# Fitting a nanobody to a charged helical surface on a MazG protein

How do you bind a surface where charged and oily side chains sit side by side? Covering a charge strips away its water, so a binder has to offer a polar partner in return while also fitting the hydrophobic groups next door. That is the problem posed by a glutamate-rich, mostly helical site on our target, the NTP pyrophosphohydrolase MazG putative catalytic core domain-containing protein from Leeuwenhoekiella sp.

Here is the target sequence: MDDNLKKVTESHTKIVEDCLKERVRQNEKFGWNRYHHPAEWLMILGEEVGEVNEEGVNYTFSDNEAKQLKALKDMRTELVQVAAVAMAMIEDLDDHHLPIYKHIDKNDTN

Our starting binder is a 123-residue nanobody: QVQLVESGGGLVQAGGSLRLSCAASGALSRFLAMTWFRQAPGKEREFVAAVNIKSGTTTYLPSVKGRFTISRDNAKNTVYLQMSSLKPEDTAVYYCGGLRKAPDGSPIYVTYWGQGTQVTVSS

Computed backbone of the complex, before any changes:
């Protein structure tokens, strides 16, 4: 394993685990083959990013440490959810949208 | 239970106009977005327009941009598609869709569909 890749892997193990657990939880509850049109995905992602921004506002304007800590914890939870949405979007692109265009994809040429 | 009912379809001459309506059984604020899709015989369902309910931001299929306008009336829980400069290739069943977040707050979204309304544009 490349030394730089090893460093990133070690520093991100807990983060990746949290994201993967969220993906499993979502698939078990709502199904494994989710589909949305890309325009819908963009609106979904935007909404989830907006929820992160809201926690940032809550942190910035909190007047005590307990509220600040709660806002940062909620922000972390929402960021895990944003990452899970992005993973689901990539999965849907790979499974349902990109294959439609394989006839024009020339990156596989050797 | 979420219900969406489309109306306003019909037969119109090329160059004409129609306004489609989509009545929701509850407040529009429960949706992230309302959408219009259409399906012509023998073709896949095609995205036409969307409006984000909180921001009001709209998105259009390029071939309808400038001719179609999506709008909403929150007091009536209704979304509209104003169609103008209609062409025969706009002939399709038009479906209203409502994109809604799971009730448990999960970042999982489901689209609820209406039954569709037929639009036929004659040359």
């Amino acid at each position: 394993m490349d030394d730089n890749l090893k460093k990133v892997t070690e520093s991100h193990t807990k983060i990746v685990e949290d994201c993967l657990k969220e993906r499993v939880r979502q698939n078990e509850k709502f199904g494994w083959n989710r589909y949305h049109h890309p325009a819908e995905w963009l609106m979904i992602l935007g909404e989830e990013v907006g929820e992160v921004n809201e926690e940032g506002v809550n942190y910035t304007f909190s007047d005590n440490e307990a509220k600040q800590l709660k806002a940062l914890k909620d922000m972390r939870t929402e960021l895990v959810q944003v990452a899970a949405v992005a993973m689901a979007m990539i999965e849907d692109l790979d499974d349902h949208h990109l294959p439609i265009y394989k006839h024009i994809d020339k990156n596989d040429t050797n | 239970q979420v219900q969406l009912v489309e109306s306003g379809g019909g037969l119109v001459q090329a160059g004409g106009s129609l306004r489609l309506s989509c009545a929701a059984s509850g407040a529009l604020s429960r949706f992230l977005a309302m959408t219009w899709f259409r399906q012509a015989p023998g073709k896949e369902r095609e995205f036409v327009a969307a409006v984000n309910i909180k921001s009001g931001t709209t998105t259009y299929l390029p071939s309808v941009k400038g001719r179609f306008t999506i709008s909403r009336d929150n007091a009536k829980n209704t979304v509209y598609l104003q169609m103008s400069s209609l062409k025969p290739e706009d002939t399709a069943v038009y479906y209203c869709g409502g994109l809604r977040k799971a009730p448990d707050g999960s970042p999982i979204y489901v689209t609820y569909w209406g039954q569709g309304t037929q639009v036929t544009v004659s040359s």

Numbering runs sequentially along each chain and follows no antibody scheme. The nanobody meets the target mainly through its CDR3 loop, with help from CDR1, CDR2 and the framework. Each design changes the best binder so far, which we call the parent, and is compared with it. Every structure and effect described here is computed rather than measured.

## 1. Asp104 to Glu and Ile108 to Lys

We begin in CDR3, changing Asp104 to Glu and Ile108 to Lys, and computed binding goes down sharply. In the parent, Asp104 forms a salt bridge with target Lys29, while Ile108 rests against target Gln26, Phe30 and Arg34. The new design cannot be placed reliably. A lysine beside that arginine may be repelled, but we cannot separate the two changes.

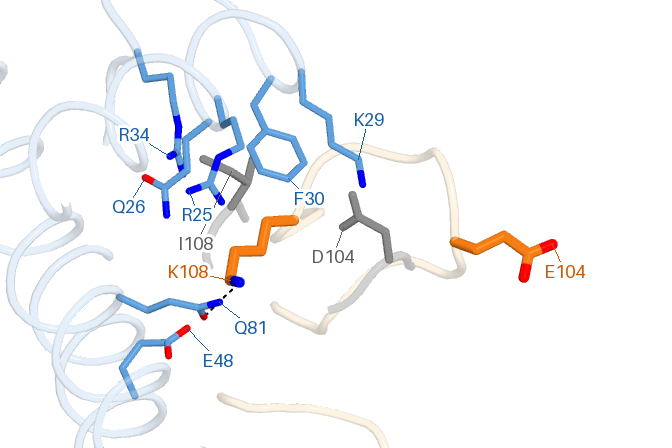
Asp104 to Glu and Ile108 to Lys near target Lys29, Phe30 and Arg34, with old side chains gray, new ones orange and target residues blue. The close-ups each come from a single predicted structure, whose polar contacts are dashed; the discussion ignores those that don't recur across predictions.

## 2. Pro107 to Ile and Thr111 to Ile

With Pro107 to Ile and Thr111 to Ile, the design is predicted to bind far worse. The parent's proline nestles against target Glu48, Gln81 and Val85, and its threonine hydrogen-bonds to target Glu40. No dependable complex emerges. Isoleucine offers neither a rigid ring nor a hydroxyl, and either loss could matter.

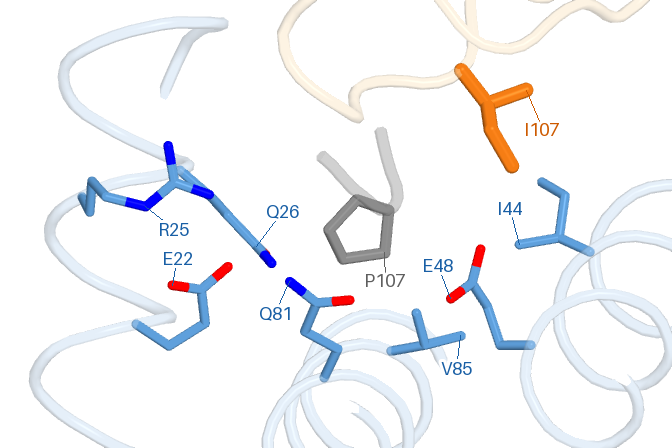
Pro107 to Ile, laid onto the parent's pose, with target Glu48, Gln81 and Val85.

## 3. Ser106 to Tyr

Changing Ser106 to Tyr lowers predicted affinity. This CDR3 serine hydrogen-bonds to target Arg25 and lies against target Phe30, whereas tyrosine only grazes the arginine. Binder Tyr109 gains contact with target Glu47 and Glu48, but that apparently cannot replace a small, well-placed hydroxyl.

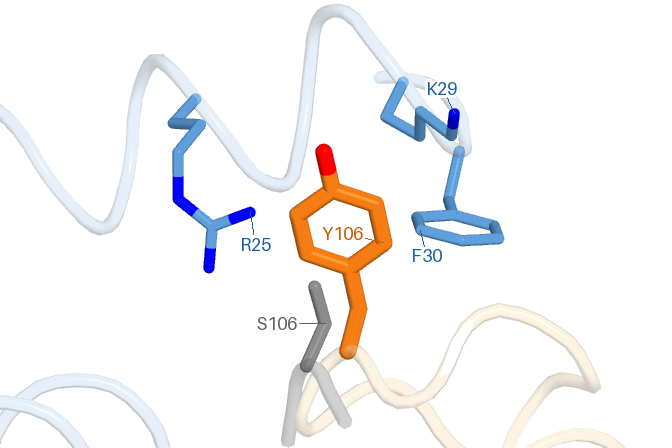
Ser106 to Tyr, with target Arg25, Lys29 and Phe30.

## 4. Val110 to Arg

Next comes Val110 to Arg, and computed binding goes up. The CDR3 valine has no consistent partner, and arginine merely brushes target His36, while binder Pro107 picks up target Gln26. Positive charge may suit this acidic target, though the contacts explain little. This design becomes the parent.

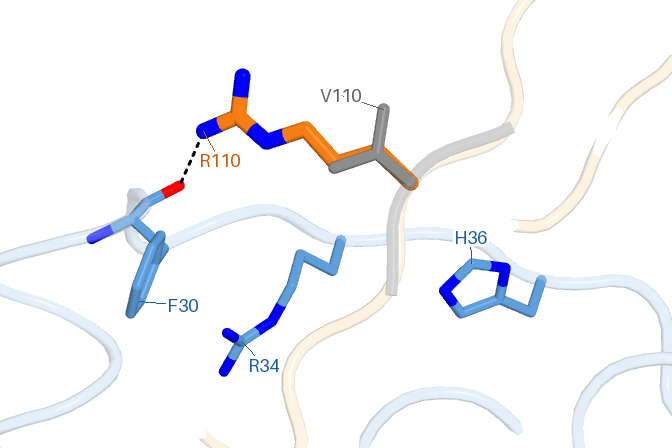
Val110 to Arg, with target Phe30, Arg34 and His36.

## 5. Lys101 to Arg and Ile108 to Pro

Combine Lys101 to Arg with Ile108 to Pro, and predicted affinity is much lower. The parent's Lys101 makes salt bridges to target Glu48 and Glu51, and Ile108 covers the patch around target Phe30. Now the binding arrangement is uncertain. Arginine reshapes the charged group and proline constrains the backbone, so either might disturb CDR3.

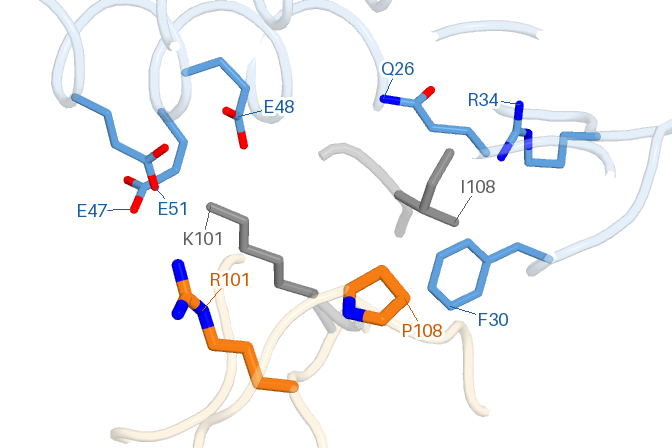
Lys101 to Arg and Ile108 to Pro, laid onto the parent's pose, with target Phe30, Glu48 and Glu51.

## 6. Ile108 to Arg and Tyr109 to Arg

Changing Ile108 to Arg and Tyr109 to Arg sends computed binding far down. In the parent, Tyr109 touches target Ile44 and hydrogen-bonds to target Glu48, and also makes a backbone hydrogen bond with target His36. We get no trustworthy pose for the new design. Trading adjacent hydrophobic contacts for charges is plausibly costly, even on an acidic surface.

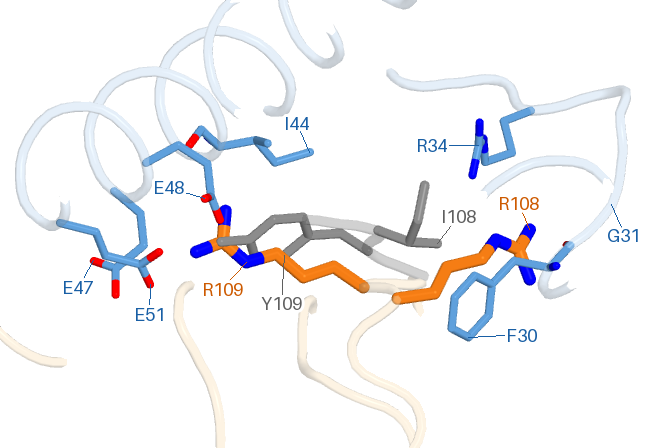
Ile108 to Arg and Tyr109 to Arg, laid onto the parent's pose, with target Phe30, Arg34, Ile44 and Glu48.

## 7. Asp104 to Asn

With Asp104 to Asn alone, the nanobody is predicted to bind worse. The salt bridge to target Lys29 fades to a glancing contact. Because asparagine is about the same size as aspartate but neutral, we can infer that the charge itself is useful here.

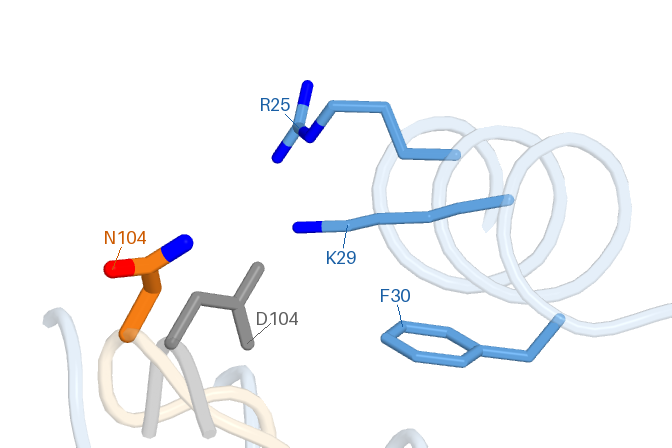
Asp104 to Asn, with target Arg25, Lys29 and Phe30.

## 8. Ile108 to Val

Now change Ile108 to Val, and predicted affinity is higher. Valine, one carbon smaller, still meets target Gln26, Phe30 and Arg34, while binder Pro107 loses its contact with that glutamine. The shorter side chain may fit more comfortably, but the contacts do not establish why. We carry Val108 forward alongside Arg110.

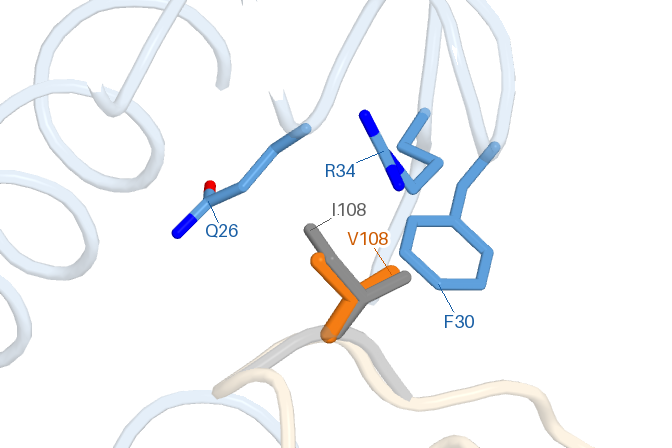
Ile108 to Val, with target Gln26, Phe30 and Arg34.

## 9. Asn52 to Tyr and Pro103 to Ser

Pairing Asn52 to Tyr in CDR2 with Pro103 to Ser in CDR3 gives a design predicted to bind better. Neither old residue has a steady target partner, nor does the serine, but tyrosine settles against target Met43.

Elsewhere, binder Thr35, Glu44 and Thr111 gain close contacts with target Met43, Ile100 and Glu40, respectively. Binder Ala33 leaves target Met43, binder Phe47 leaves target His37, and binder Lys54 loses its salt bridge to target Glu47. An aromatic ring against methionine is a plausible benefit, though the serine could also contribute. Both changes enter the parent.

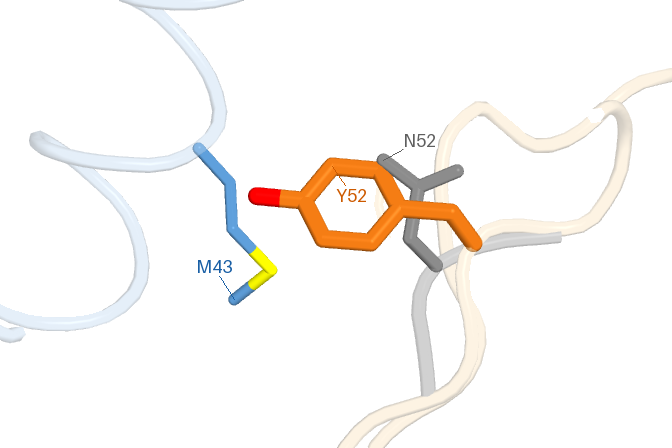
Asn52 to Tyr, with target Met43.

## 10. Tyr109 to Gly and Arg110 to Ile

After Tyr109 to Gly and Arg110 to Ile, computed binding goes down steeply. Glycine removes the ring that lies against target Ile44 and Glu48, and isoleucine removes the charge near target His36. The pose is too uncertain to read. Lost surface and a looser backbone are reasonable suspects, but neither change is isolated.

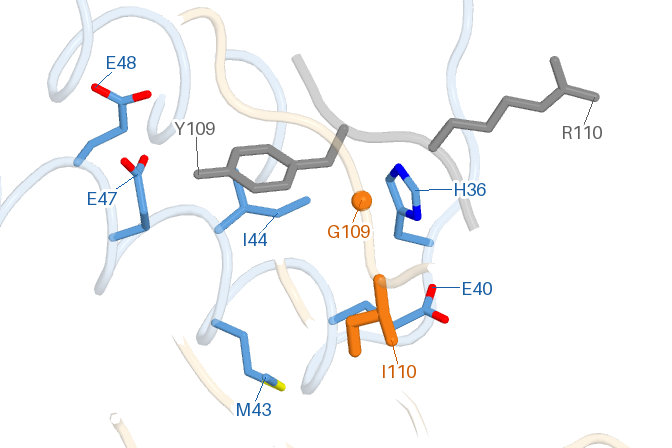
Tyr109 to Gly and Arg110 to Ile, with target His36, Ile44 and Glu48.

## 11. Thr111 to Arg

Thr111 to Arg makes predicted affinity much lower. Threonine sits against target Glu40 and hydrogen-bonds to it; arginine forms a salt bridge there and hydrogen-bonds to target His36. That sounds attractive, but other contacts come and go, with binder Thr35, Phe37 and Glu44 losing target Met43, His37 and Ile100, respectively. Perhaps the longer side chain shifts how the nanobody sits.

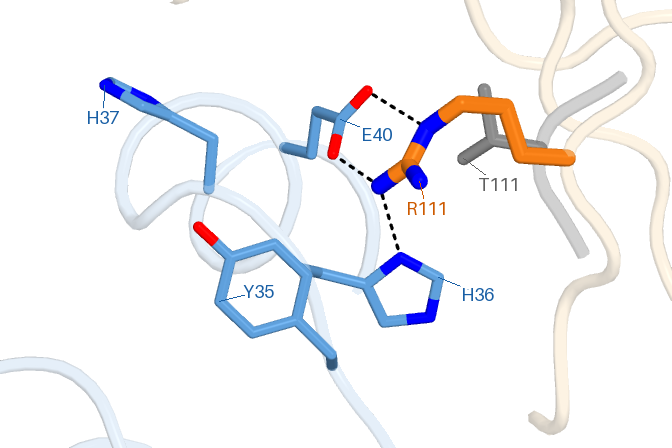
Thr111 to Arg, with target His36, His37 and Glu40.

## 12. Tyr52 to Leu and Asp104 to Ile

The design with Tyr52 to Leu and Asp104 to Ile is predicted to bind worse. Leucine still reaches target Met43, but isoleucine gives up the salt bridge to target Lys29. Among other shifts, binder Ser106 loses its hydrogen bond to target Arg25. Design 7 points toward the missing charge, although leucine may share the cost.

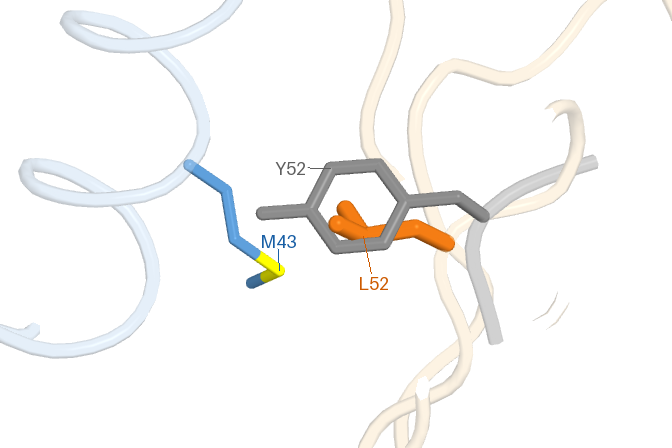
Tyr52 to Leu, with target Met43.

## 13. Tyr109 to Lys

When we change Tyr109 to Lys, computed binding goes down. Lysine keeps the backbone bond to target His36 and the contact with target Ile44, but exchanges target Glu48 for a salt bridge with neighboring Glu47. Meanwhile, binder Lys101 loses its bridges to target Glu48 and Glu51. The new charge may unsettle an existing network.

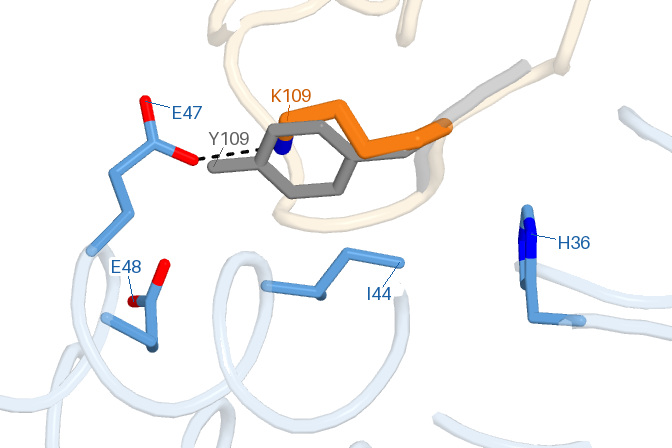
Tyr109 to Lys, with target His36, Ile44, Glu47 and Glu48.

## 14. Pro107 to Leu and Thr111 to Asn

With Pro107 to Leu and Thr111 to Asn, predicted affinity is far lower. Proline's fit against target Glu48, Gln81 and Val85 and threonine's bond to target Glu40 give way to an unresolved pose. Keeping position 111 polar is not enough in this pairing, but as in design 2, we cannot assign the loss to either change.

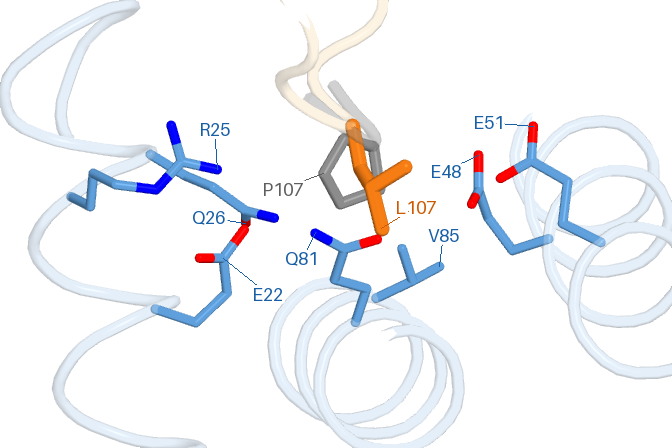
Pro107 to Leu, with target Glu48, Gln81 and Val85.

## 15. Lys101 to Val

Lys101 to Val, on its own, is predicted to bind much worse. Lysine reaches target Glu48 and Glu51, whereas the short, neutral valine finds no lasting partner. With few contacts changing elsewhere, losing these salt bridges is the likeliest explanation.

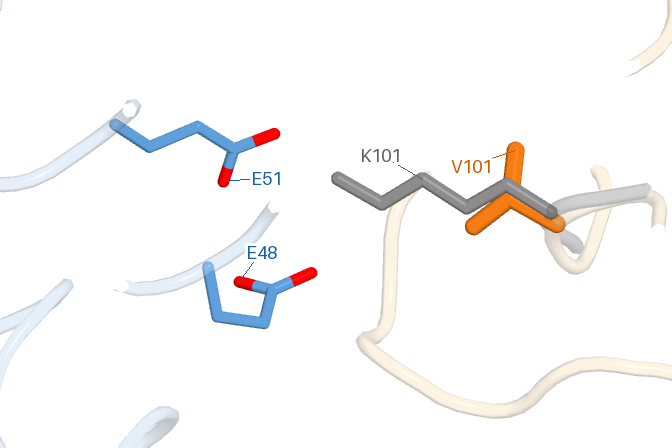
Lys101 to Val, with target Glu48 and Glu51.

## 16. Tyr52 to Met

Changing Tyr52 to Met leaves computed binding about the same. Methionine also lies against target Met43, suggesting that hydrophobic contact here does not require an aromatic ring. The parent keeps its tyrosine.

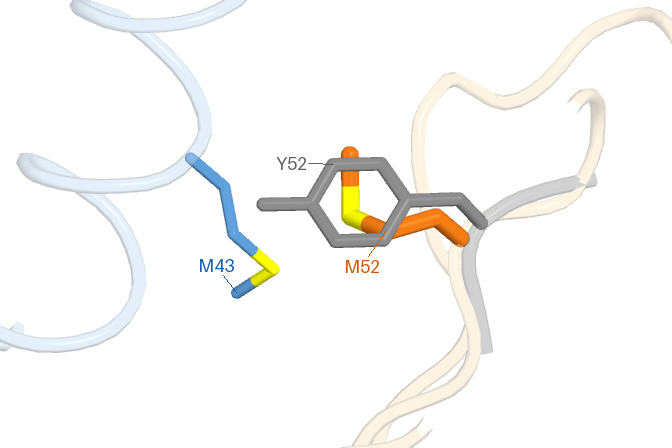
Tyr52 to Met, with target Met43.

## 17. Val108 to Phe

With Val108 to Phe, computed binding goes down a long way. Phenylalanine keeps valine's contacts with target Phe30 and Arg34 but loses target Gln26, and binder Ser106 no longer hydrogen-bonds to target Arg25. The ring is probably too bulky for this stretch of CDR3 to stay seated.

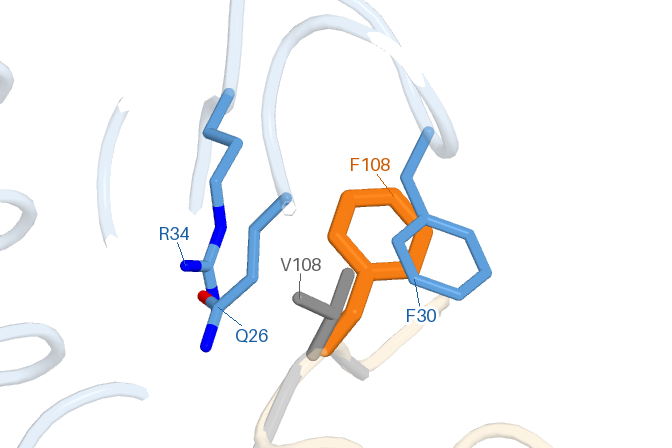
Val108 to Phe, with target Gln26, Phe30 and Arg34.

## What this target asks of a binder

The best overall is design 9, which carries Asn52 to Tyr, Pro103 to Ser, Ile108 to Val and Val110 to Arg. It is predicted to bind far better than the start, with moderate confidence in the modelled interface.

Its sequence is: QVQLVESGGGLVQAGGSLRLSCAASGALSRFLAMTWFRQAPGKEREFVAAVYIKSGTTTYLPSVKGRFTISRDNAKNTVYLQMSSLKPEDTAVYYCGGLRKASDGSPVYRTYWGQGTQVTVSS

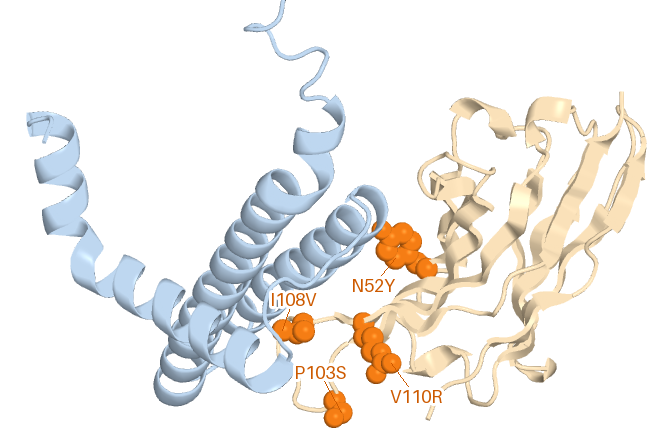
The final complex, with the target pale blue, the binder pale orange and side chains that differ from the start as orange spheres.

The predictions favor an interface carried by CDR3, with precisely placed charges: lysine at binder position 101 for target Glu48 and Glu51, and aspartate at 104 for target Lys29. They prefer small hydroxyl-bearing residues at 106 and 111, facing target Arg25 and Glu40, and arginine over valine at 110, despite its scant contact.

For the hydrophobic surfaces, they favor a compact valine at 108 against target Phe30 and tyrosine at 109 spanning target Ile44 and Glu48. In CDR2, tyrosine or methionine at 52 serves for target Met43. Proline at 107 seems worth keeping, though it is only ever replaced alongside another change.

The predictions argue against bulky replacements at 106, 108 and 111, against neutralizing 101 or 104, and against adding positive charge simply because a glutamate is near. At both 109 and 111, a new salt bridge comes with lower predicted affinity.